Client: The target is a cupin domain-containing protein from Pseudomonadota: MNHVFQLGIQDALAKLPGPDPDNRHYEILFQRGTAELLVYAPKGTDEQEIHDRDEFYFITQGSGKFFDGEKVTEVGAGCALFVAAGVEHRFLDFSDDLSMWVVFYGPVGGERGTTSP

The starting nanobody is: QVKLEESGGGLVQAGGSLRLSCAASERKSSFRDMAWFRQAPGAEREFVAVITWKFGITYYADSVKGRFTISRDNAKVTVYLQMNNLKREDTAVYFCAVNRGMSRSFLPERYKYWGQGTQVTVSS

Folding the sequences together gives this model.
């Protein structure tokens, strides 16, 4: 039962990659309640699937492009990204050193009633 | 490819107990979650319980909370579902499933690997 969690990005990255047939490039670092913290460093092609919870990406290093299901934008170190549950997305044309924290949280289907037009 | 082998289903009287098991064919776990789902005749497959593989955090459908317990044995790459105080509405085919995606999920469409199911029938 940790009430405080601390891990540097380089120590998190050292847990990658997991050598398995699915070529994993992420690791789950911390879970509490609905919240999960991961490190993610995609290699080659970002093969991730649509997620059913809201999420943040916090890019720590590298650069690339981000597809949000409709358009492509540029992203890099220091960028924060939010992706609502159910939204298709992936990183494209990214540097070999692209790495980030990922936070998933909240209910399946995302936080309802929080739309801000 | 992951193969899932379920066991422990059967006929049980209301108020009784059953323990389901699901063994995965892989020795080295690359799972995100392992979960139990169930499907009654004429109904959609519904979430029952999930355990996150790395940290063992559990989540339950409201309809089974307090009566069912999901657990795992990492060495055997096996999950269990202890079902107590069974009710007629628990009658269903129970499926074990594995999620390997980055995110935890309660939705059956996010699970790519499924067992064949084991029948649980709760009689009066």
């Amino acid at each position: 039962m940790n009430h405080v969690f601390q891990l540097g990005i380089q120590d998190a990255l050292a847990k990658l990659p997991g050598p398995d047939p699915d070529n994993r490039h992420y690791e789950i670092l911390f879970q509490r309640g609905t919240a999960e913290l991961l490190v993610y460093a995609p290699k080659g092609t970002d093969e991730q699937e649509i997620h059913d919870r809201d999420e943040f990406y916090f890019i720590t290093q590298g650069s690339g492009k981000f597809f949000d299901g409709e358009k492509v934008t540029e992203v890099g170190a220091g960028c924060a990204l939010f992706v609502a549950a159910g939204v298709e997305h992936r990183f494209l044309d990214f540097s070999d050193d692209l790495s980030m924290w990922v936070v998933f949280y909240g209910p399946v289907g995302g936080e309802r009633g929080t739309t801000s037009p | 490819q992951v193969k899932l082998e379920e066991s422990g289903g059967g006929l049980v009287q209301a108020g009784g107990s059953l323990r389901l098991s699901c063994a995965a064919s892989e020795r080295k776990s690359s799972f995100r979650d392992m979960a139990w789902f169930r499907q009654a005749p004429g109904a959609e497959r519904e979430f029952v319980a999930v355990i996150t593989w790395k940290f063992g955090i559990t989540y339950y459908a409201d309809s089974v909370k307090g009566r069912f317990t999901i657990s795992r044995d990492n060495a055997k790459v096996t999950v269990y579902l202890q079902m107590n105080n069974l009710k007629r509405e628990d009658t269903a085919v129970y499926f074990c499933a594995v999620n390997r995606g980055m995110s935890r999920s309660f939705l059956p469409e996010r699970y790519k690997y499924w067992g064949q199911g084991t029948q649980v029938t709760v009689s009066s």

Consultant: Every structure and outcome here is computed, and none rests on a binding measurement.

Client: Numbering sequentially along each chain, what happens when the binder's threonine 52 goes to asparagine and methionine 102 to lysine?

Consultant: The pair is predicted to be neutral, so the parent sequence stays. In CDR3, Met102 fills a largely hydrophobic target pocket that includes Tyr26, Leu38, Tyr40 and Phe104. Lysine keeps much of that packing, adding hydrogen bonds and a salt bridge to target Glu55. In CDR2, Asn52 loses threonine's hydrogen bond to target Gln31, perhaps offsetting a gain.

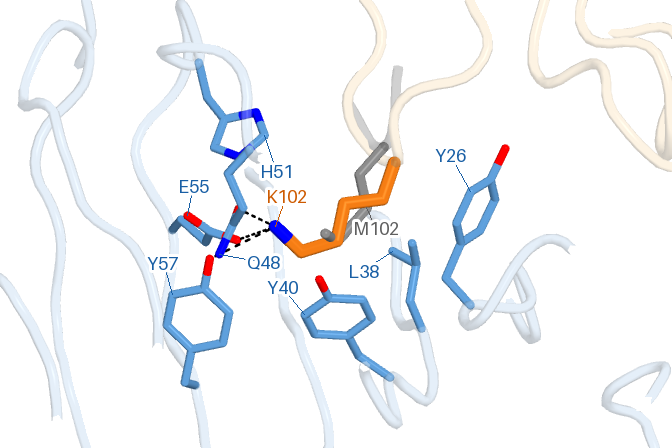
Methionine 102 (gray) to lysine (orange), with target residues in blue, including Tyr26, Tyr40 and Glu55. Here and below, any dashes link polar atoms that lie close in one sampled model; a bond that most other predictions lack is treated as absent in the text.

Client: What about isoleucine 57 to tyrosine, serine 105 to tryptophan and arginine 110 to leucine?

Consultant: This mutant is disfavored by the calculation. In the parent sequence, Ile57 in CDR2 rests against target Gln31, while Ser105 and Arg110 in CDR3 hydrogen-bond to target Asp52 and the Ile50 backbone. Bulky or oily replacements may suit those polar partners poorly, but the mutant's placement is too uncertain to tell.

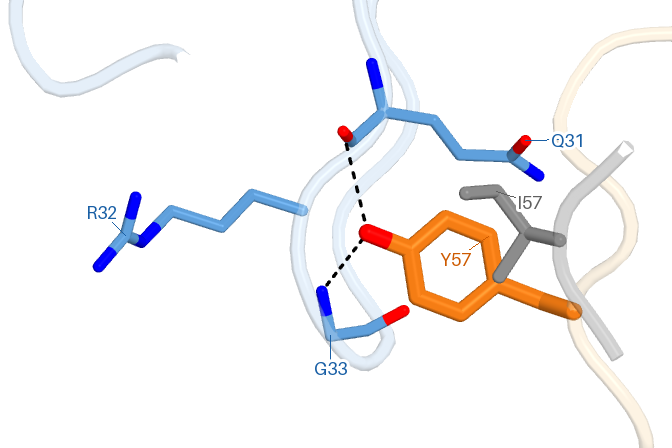
Isoleucine 57 to tyrosine, with target Gln31, Arg32 and Gly33.

Client: And methionine 102 to lysine with leucine 107 to isoleucine?

Consultant: Together they are expected to reduce affinity. Lys102 again reaches target Glu55, while Ile107 in CDR3 keeps leucine's contact with target Asp52 but loses Val108. That lost packing may be the cost, though neither mutation is tested alone.

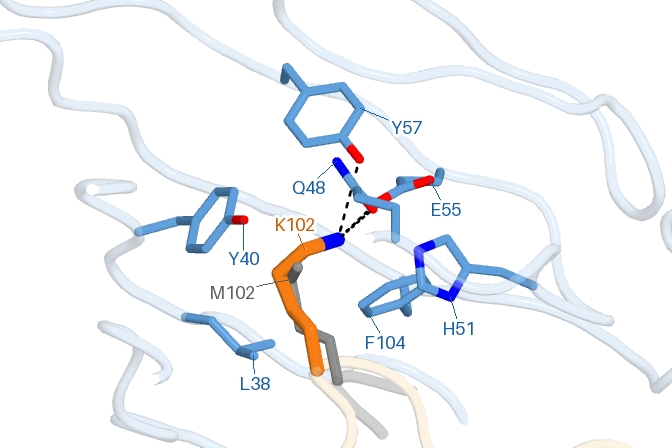
Methionine 102 to lysine, with target Gln48, His51, Glu55 and Tyr57.

Client: How about serine 30 to threonine, tyrosine 59 to arginine and arginine 110 to asparagine?

Consultant: They are predicted to be strongly deleterious. Ser30 in CDR1 only grazes the target, but Tyr59 in CDR2 and Arg110 hydrogen-bond to its backbone at Gly33 and Ile50. Those bonds may be lost, although no reliable binding geometry emerges.

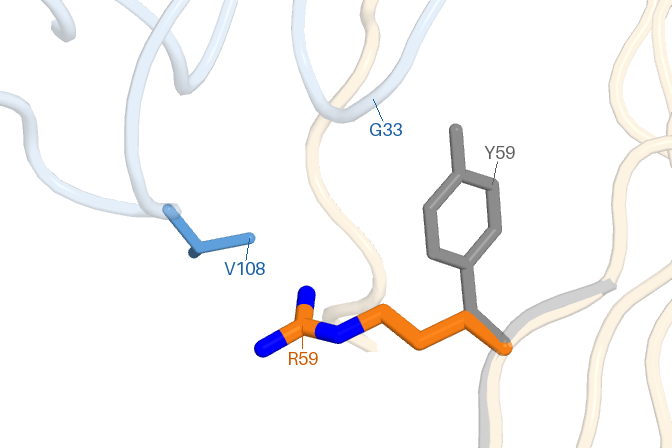
Tyrosine 59 to arginine, overlaid on the parent's pose, with target Gly33 and Val108.

Client: What does phenylalanine 106 to isoleucine do?

Consultant: It is expected to enhance affinity, and it enters the parent sequence. This CDR3 residue still touches target Val108, and its backbone now hydrogen-bonds to target Asp52. Binder Tyr59 also reaches Val108, while Thr52 lets go of target Gln31. The smaller side chain may let the loop settle better.

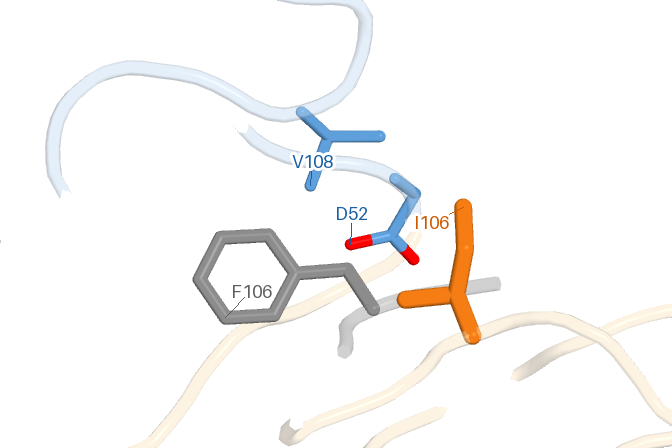
Phenylalanine 106 to isoleucine, with target Asp52 and Val108.

Client: And serine 30 to histidine with tyrosine 59 to aspartate?

Consultant: The predicted effect is neutral, and neither is kept. His30 gains packing against target Arg24, while Asp59 gives up most of tyrosine's contact with target Val108. The changes may cancel.

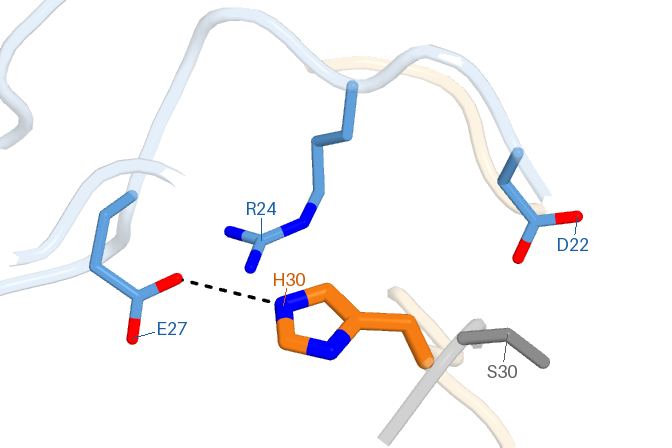
Serine 30 to histidine, with target Asp22, Arg24 and Glu27.

Client: What of arginine 100 to lysine, arginine 104 to glutamate and arginine 110 to histidine?

Consultant: The calculation disfavors this CDR3 mutant. Lys100 retains the salt bridge to target Asp22 and adds Asp20. Glu104 turns repulsion from target Arg53 into attraction, but sits near the target's negative Glu36. His110 loses arginine's packing and its salt bridge to target Glu49. These costs plausibly outweigh the new pairings.

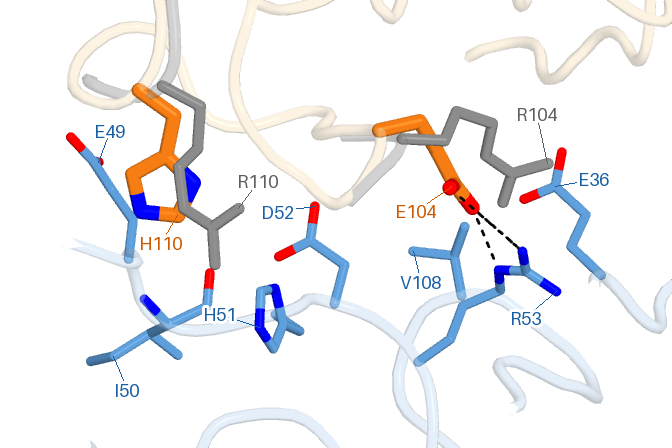
Arginine 110 to histidine and arginine 104 to glutamate, with target Glu36, Glu49, Ile50 and Arg53.

Client: How about serine 105 to lysine, isoleucine 106 to serine and lysine 112 to alanine?

Consultant: A large drop in affinity is expected. The mutations remove the hydrophobic side chain facing target Val108 and the CDR3 charge paired with target Glu49, and enlarge a residue that only brushes target Asp52. Without a dependable model of this complex, the cause stays open.

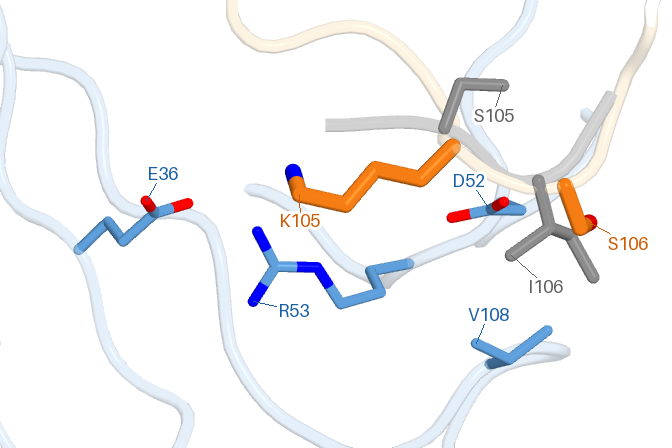
Isoleucine 106 to serine and serine 105 to lysine, overlaid on the parent's pose, with target Asp52, Arg53 and Val108.

Client: And phenylalanine 55 to glycine?

Consultant: That is predicted to be deleterious. The CDR2 ring lies across target Ile28 through Gln31, whereas glycine offers only a backbone hydrogen bond to Gln31. Binder Arg110 and Lys112 also lose polar contacts, suggesting that the ring helps position the whole nanobody.

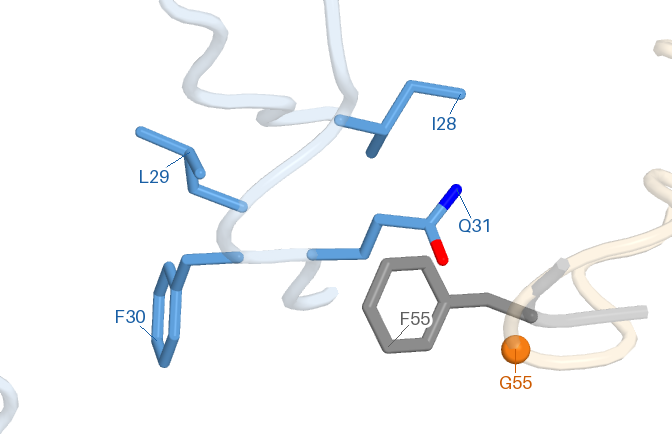
Phenylalanine 55 to glycine, with target Ile28, Leu29, Phe30 and Gln31.

Client: What about methionine 102 to leucine with arginine 104 to lysine?

Consultant: The pair is heavily disfavored by the calculation. Met102 occupies the pocket, and Arg104 lies against target Arg53. Branched leucine may fit poorly where flexible methionine or lysine can enter, but the mutant has no trustworthy placement, and either mutation could be responsible.

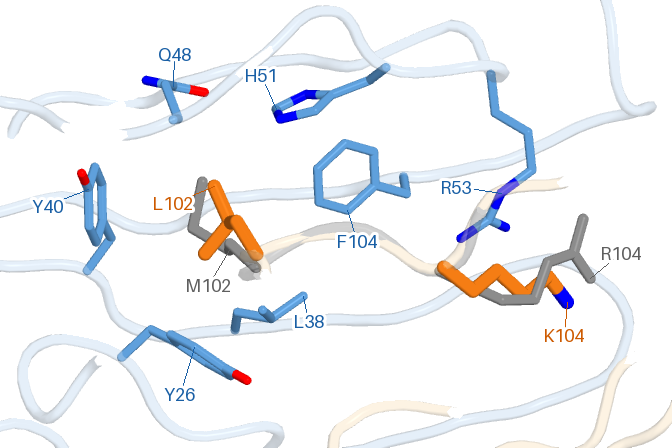
Methionine 102 to leucine and arginine 104 to lysine, with target Tyr26, Tyr40, Arg53 and Phe104.

Client: How does isoleucine 57 to serine fare?

Consultant: It is predicted to be beneficial and is carried forward. Packing against target Gln31 gives way to a hydrogen bond, a reasonable match between a small hydroxyl and a polar residue.

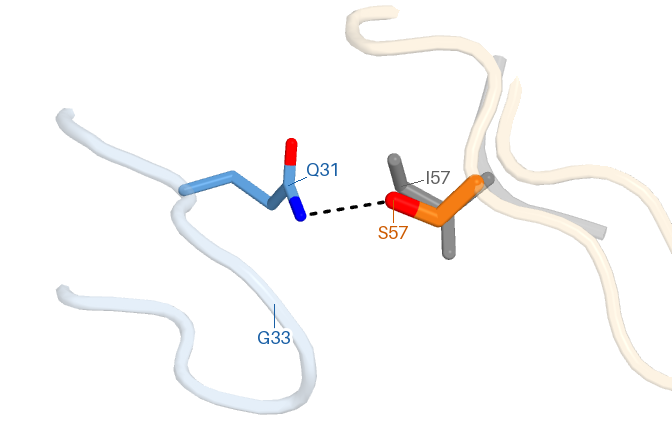
Isoleucine 57 to serine, with target Gln31 and Gly33.

Client: And phenylalanine 55 to histidine with serine 105 to histidine?

Consultant: This mutant is expected to reduce affinity sharply. Of the target stretch that phenylalanine covers, His55 retains only Ile28. His105, like serine, merely skims the surface around target Asp52. Given the glycine result, lost packing at binder position 55 is the likelier cause.

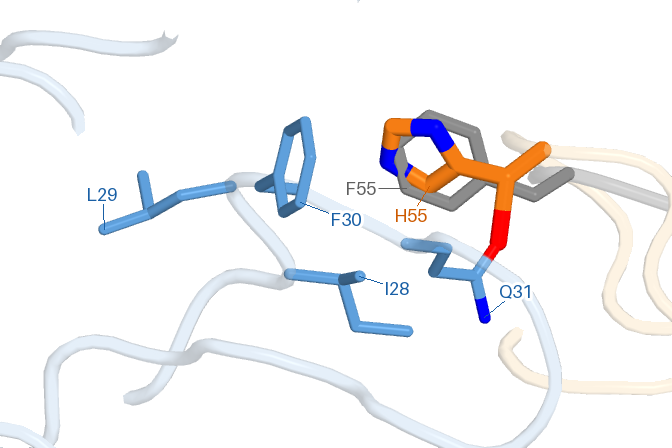
Phenylalanine 55 to histidine, with target Ile28 through Gln31.

Client: What about threonine 52 to asparagine, methionine 102 to lysine and arginine 110 to glycine?

Consultant: The calculation favors this mutant, which becomes the parent sequence. Like methionine, Lys102 lies against target Tyr26 and Tyr40, but it also hydrogen-bonds to Gln48 and Tyr57 and pairs with Glu55. Binder position 52 stays marginal. Gly110 gives up arginine's bonds to target Glu49 and Ile50, while binder Arg104 gains a backbone hydrogen bond and a salt bridge with target Asp52.

Since the mutations at 52 and 102 are neutral together in the starting nanobody, glycine may help by letting CDR3 rearrange. However, positions 57 and 106 also differ now.

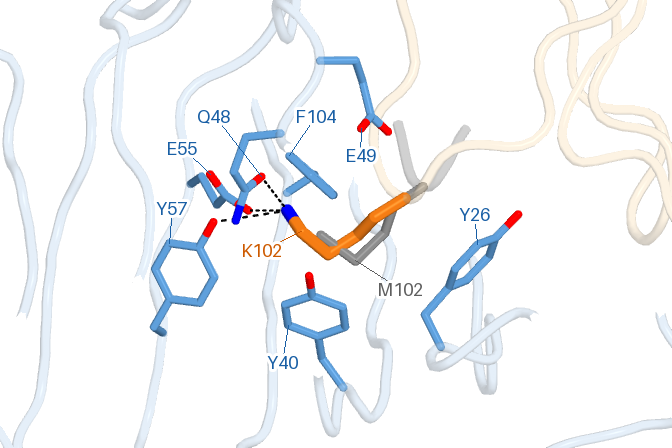
Methionine 102 to lysine, with target Tyr26, Tyr40, Gln48, Glu55 and Tyr57.

Client: What does arginine 104 to glutamate do alone?

Consultant: It is predicted to be deleterious. Glutamate pairs with target Arg53 but forfeits arginine's contacts with neighboring Asp52. Holding Asp52 appears to matter more than relieving the repulsion.

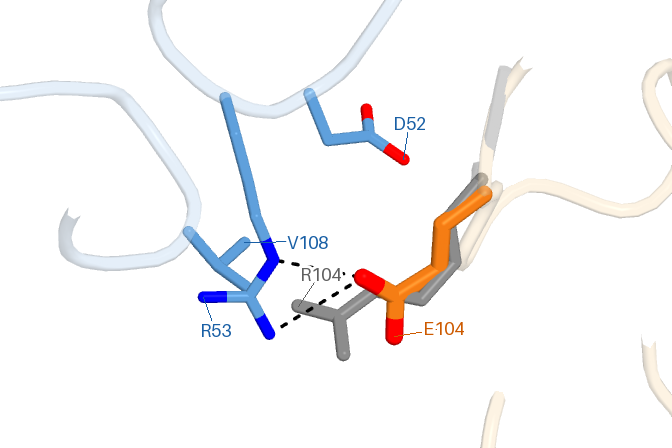
Arginine 104 to glutamate, with target Asp52, Arg53 and Val108.

Client: And lysine 28 to serine with serine 57 to valine?

Consultant: They are expected to enhance affinity, and both are kept. Position 28 in CDR1 makes no lasting target contact either way. Val57 trades the hydrogen bond to target Gln31 for packing, while binder Gly101 and Lys102 gain contacts with target Glu49 and Phe104, respectively. Compact size may matter more than polarity at 57, but the contacts do not reveal which mutation helps.

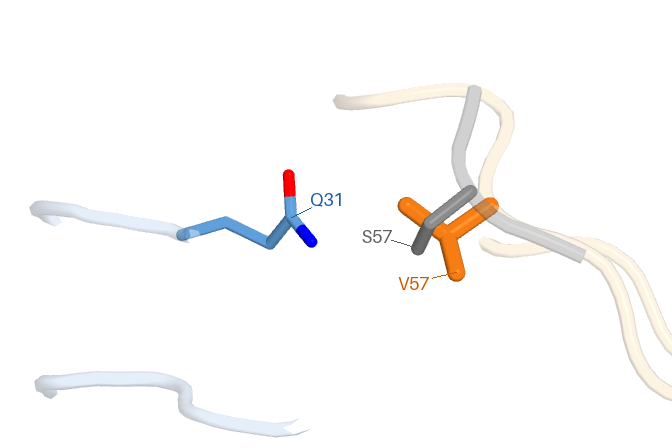
Serine 57 to valine, with target Gln31.

Client: Which design is best overall?

Consultant: That last mutant, which the calculation strongly favors over the start and models with a confident interface: QVKLEESGGGLVQAGGSLRLSCAASERSSSFRDMAWFRQAPGAEREFVAVINWKFGVTYYADSVKGRFTISRDNAKVTVYLQMNNLKREDTAVYFCAVNRGKSRSILPEGYKYWGQGTQVTVSS

It carries Ser28, Asn52, Val57, Lys102, Ile106 and Gly110.

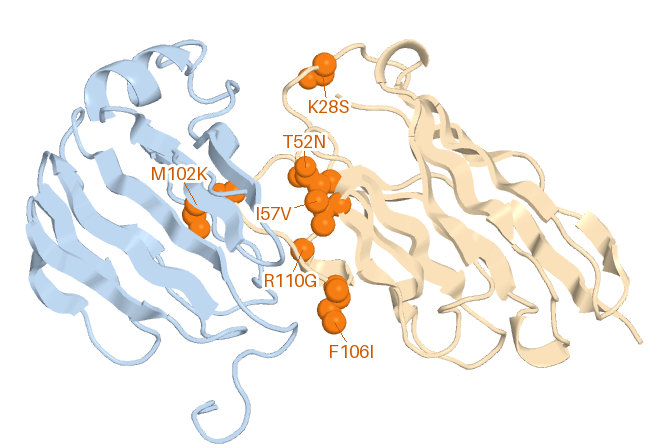
The final complex, with the target pale blue, the binder pale orange and side chains that differ from the start as orange spheres.

Client: So what does this target want from a binder?

Consultant: The predictions favor a long, unbranched side chain at binder position 102. Lysine suits the final design, laying its carbon chain along the target's aromatic pocket and bringing its charge to Glu55. They also favor Arg104 against target Asp52, Ile106 against target Val108, Phe55 across target Ile28 and Gln31, and a compact residue at 57. Binder Arg32, Lys54 and Lys112 supply positive partners for target Glu36, Glu27 and Glu47.

The predictions argue against removing the ring at 55 or making 104 acidic. Less certainly, since these come from combined mutations, they discourage histidine at 55, leucine at 102, serine at 106 and isoleucine at 107.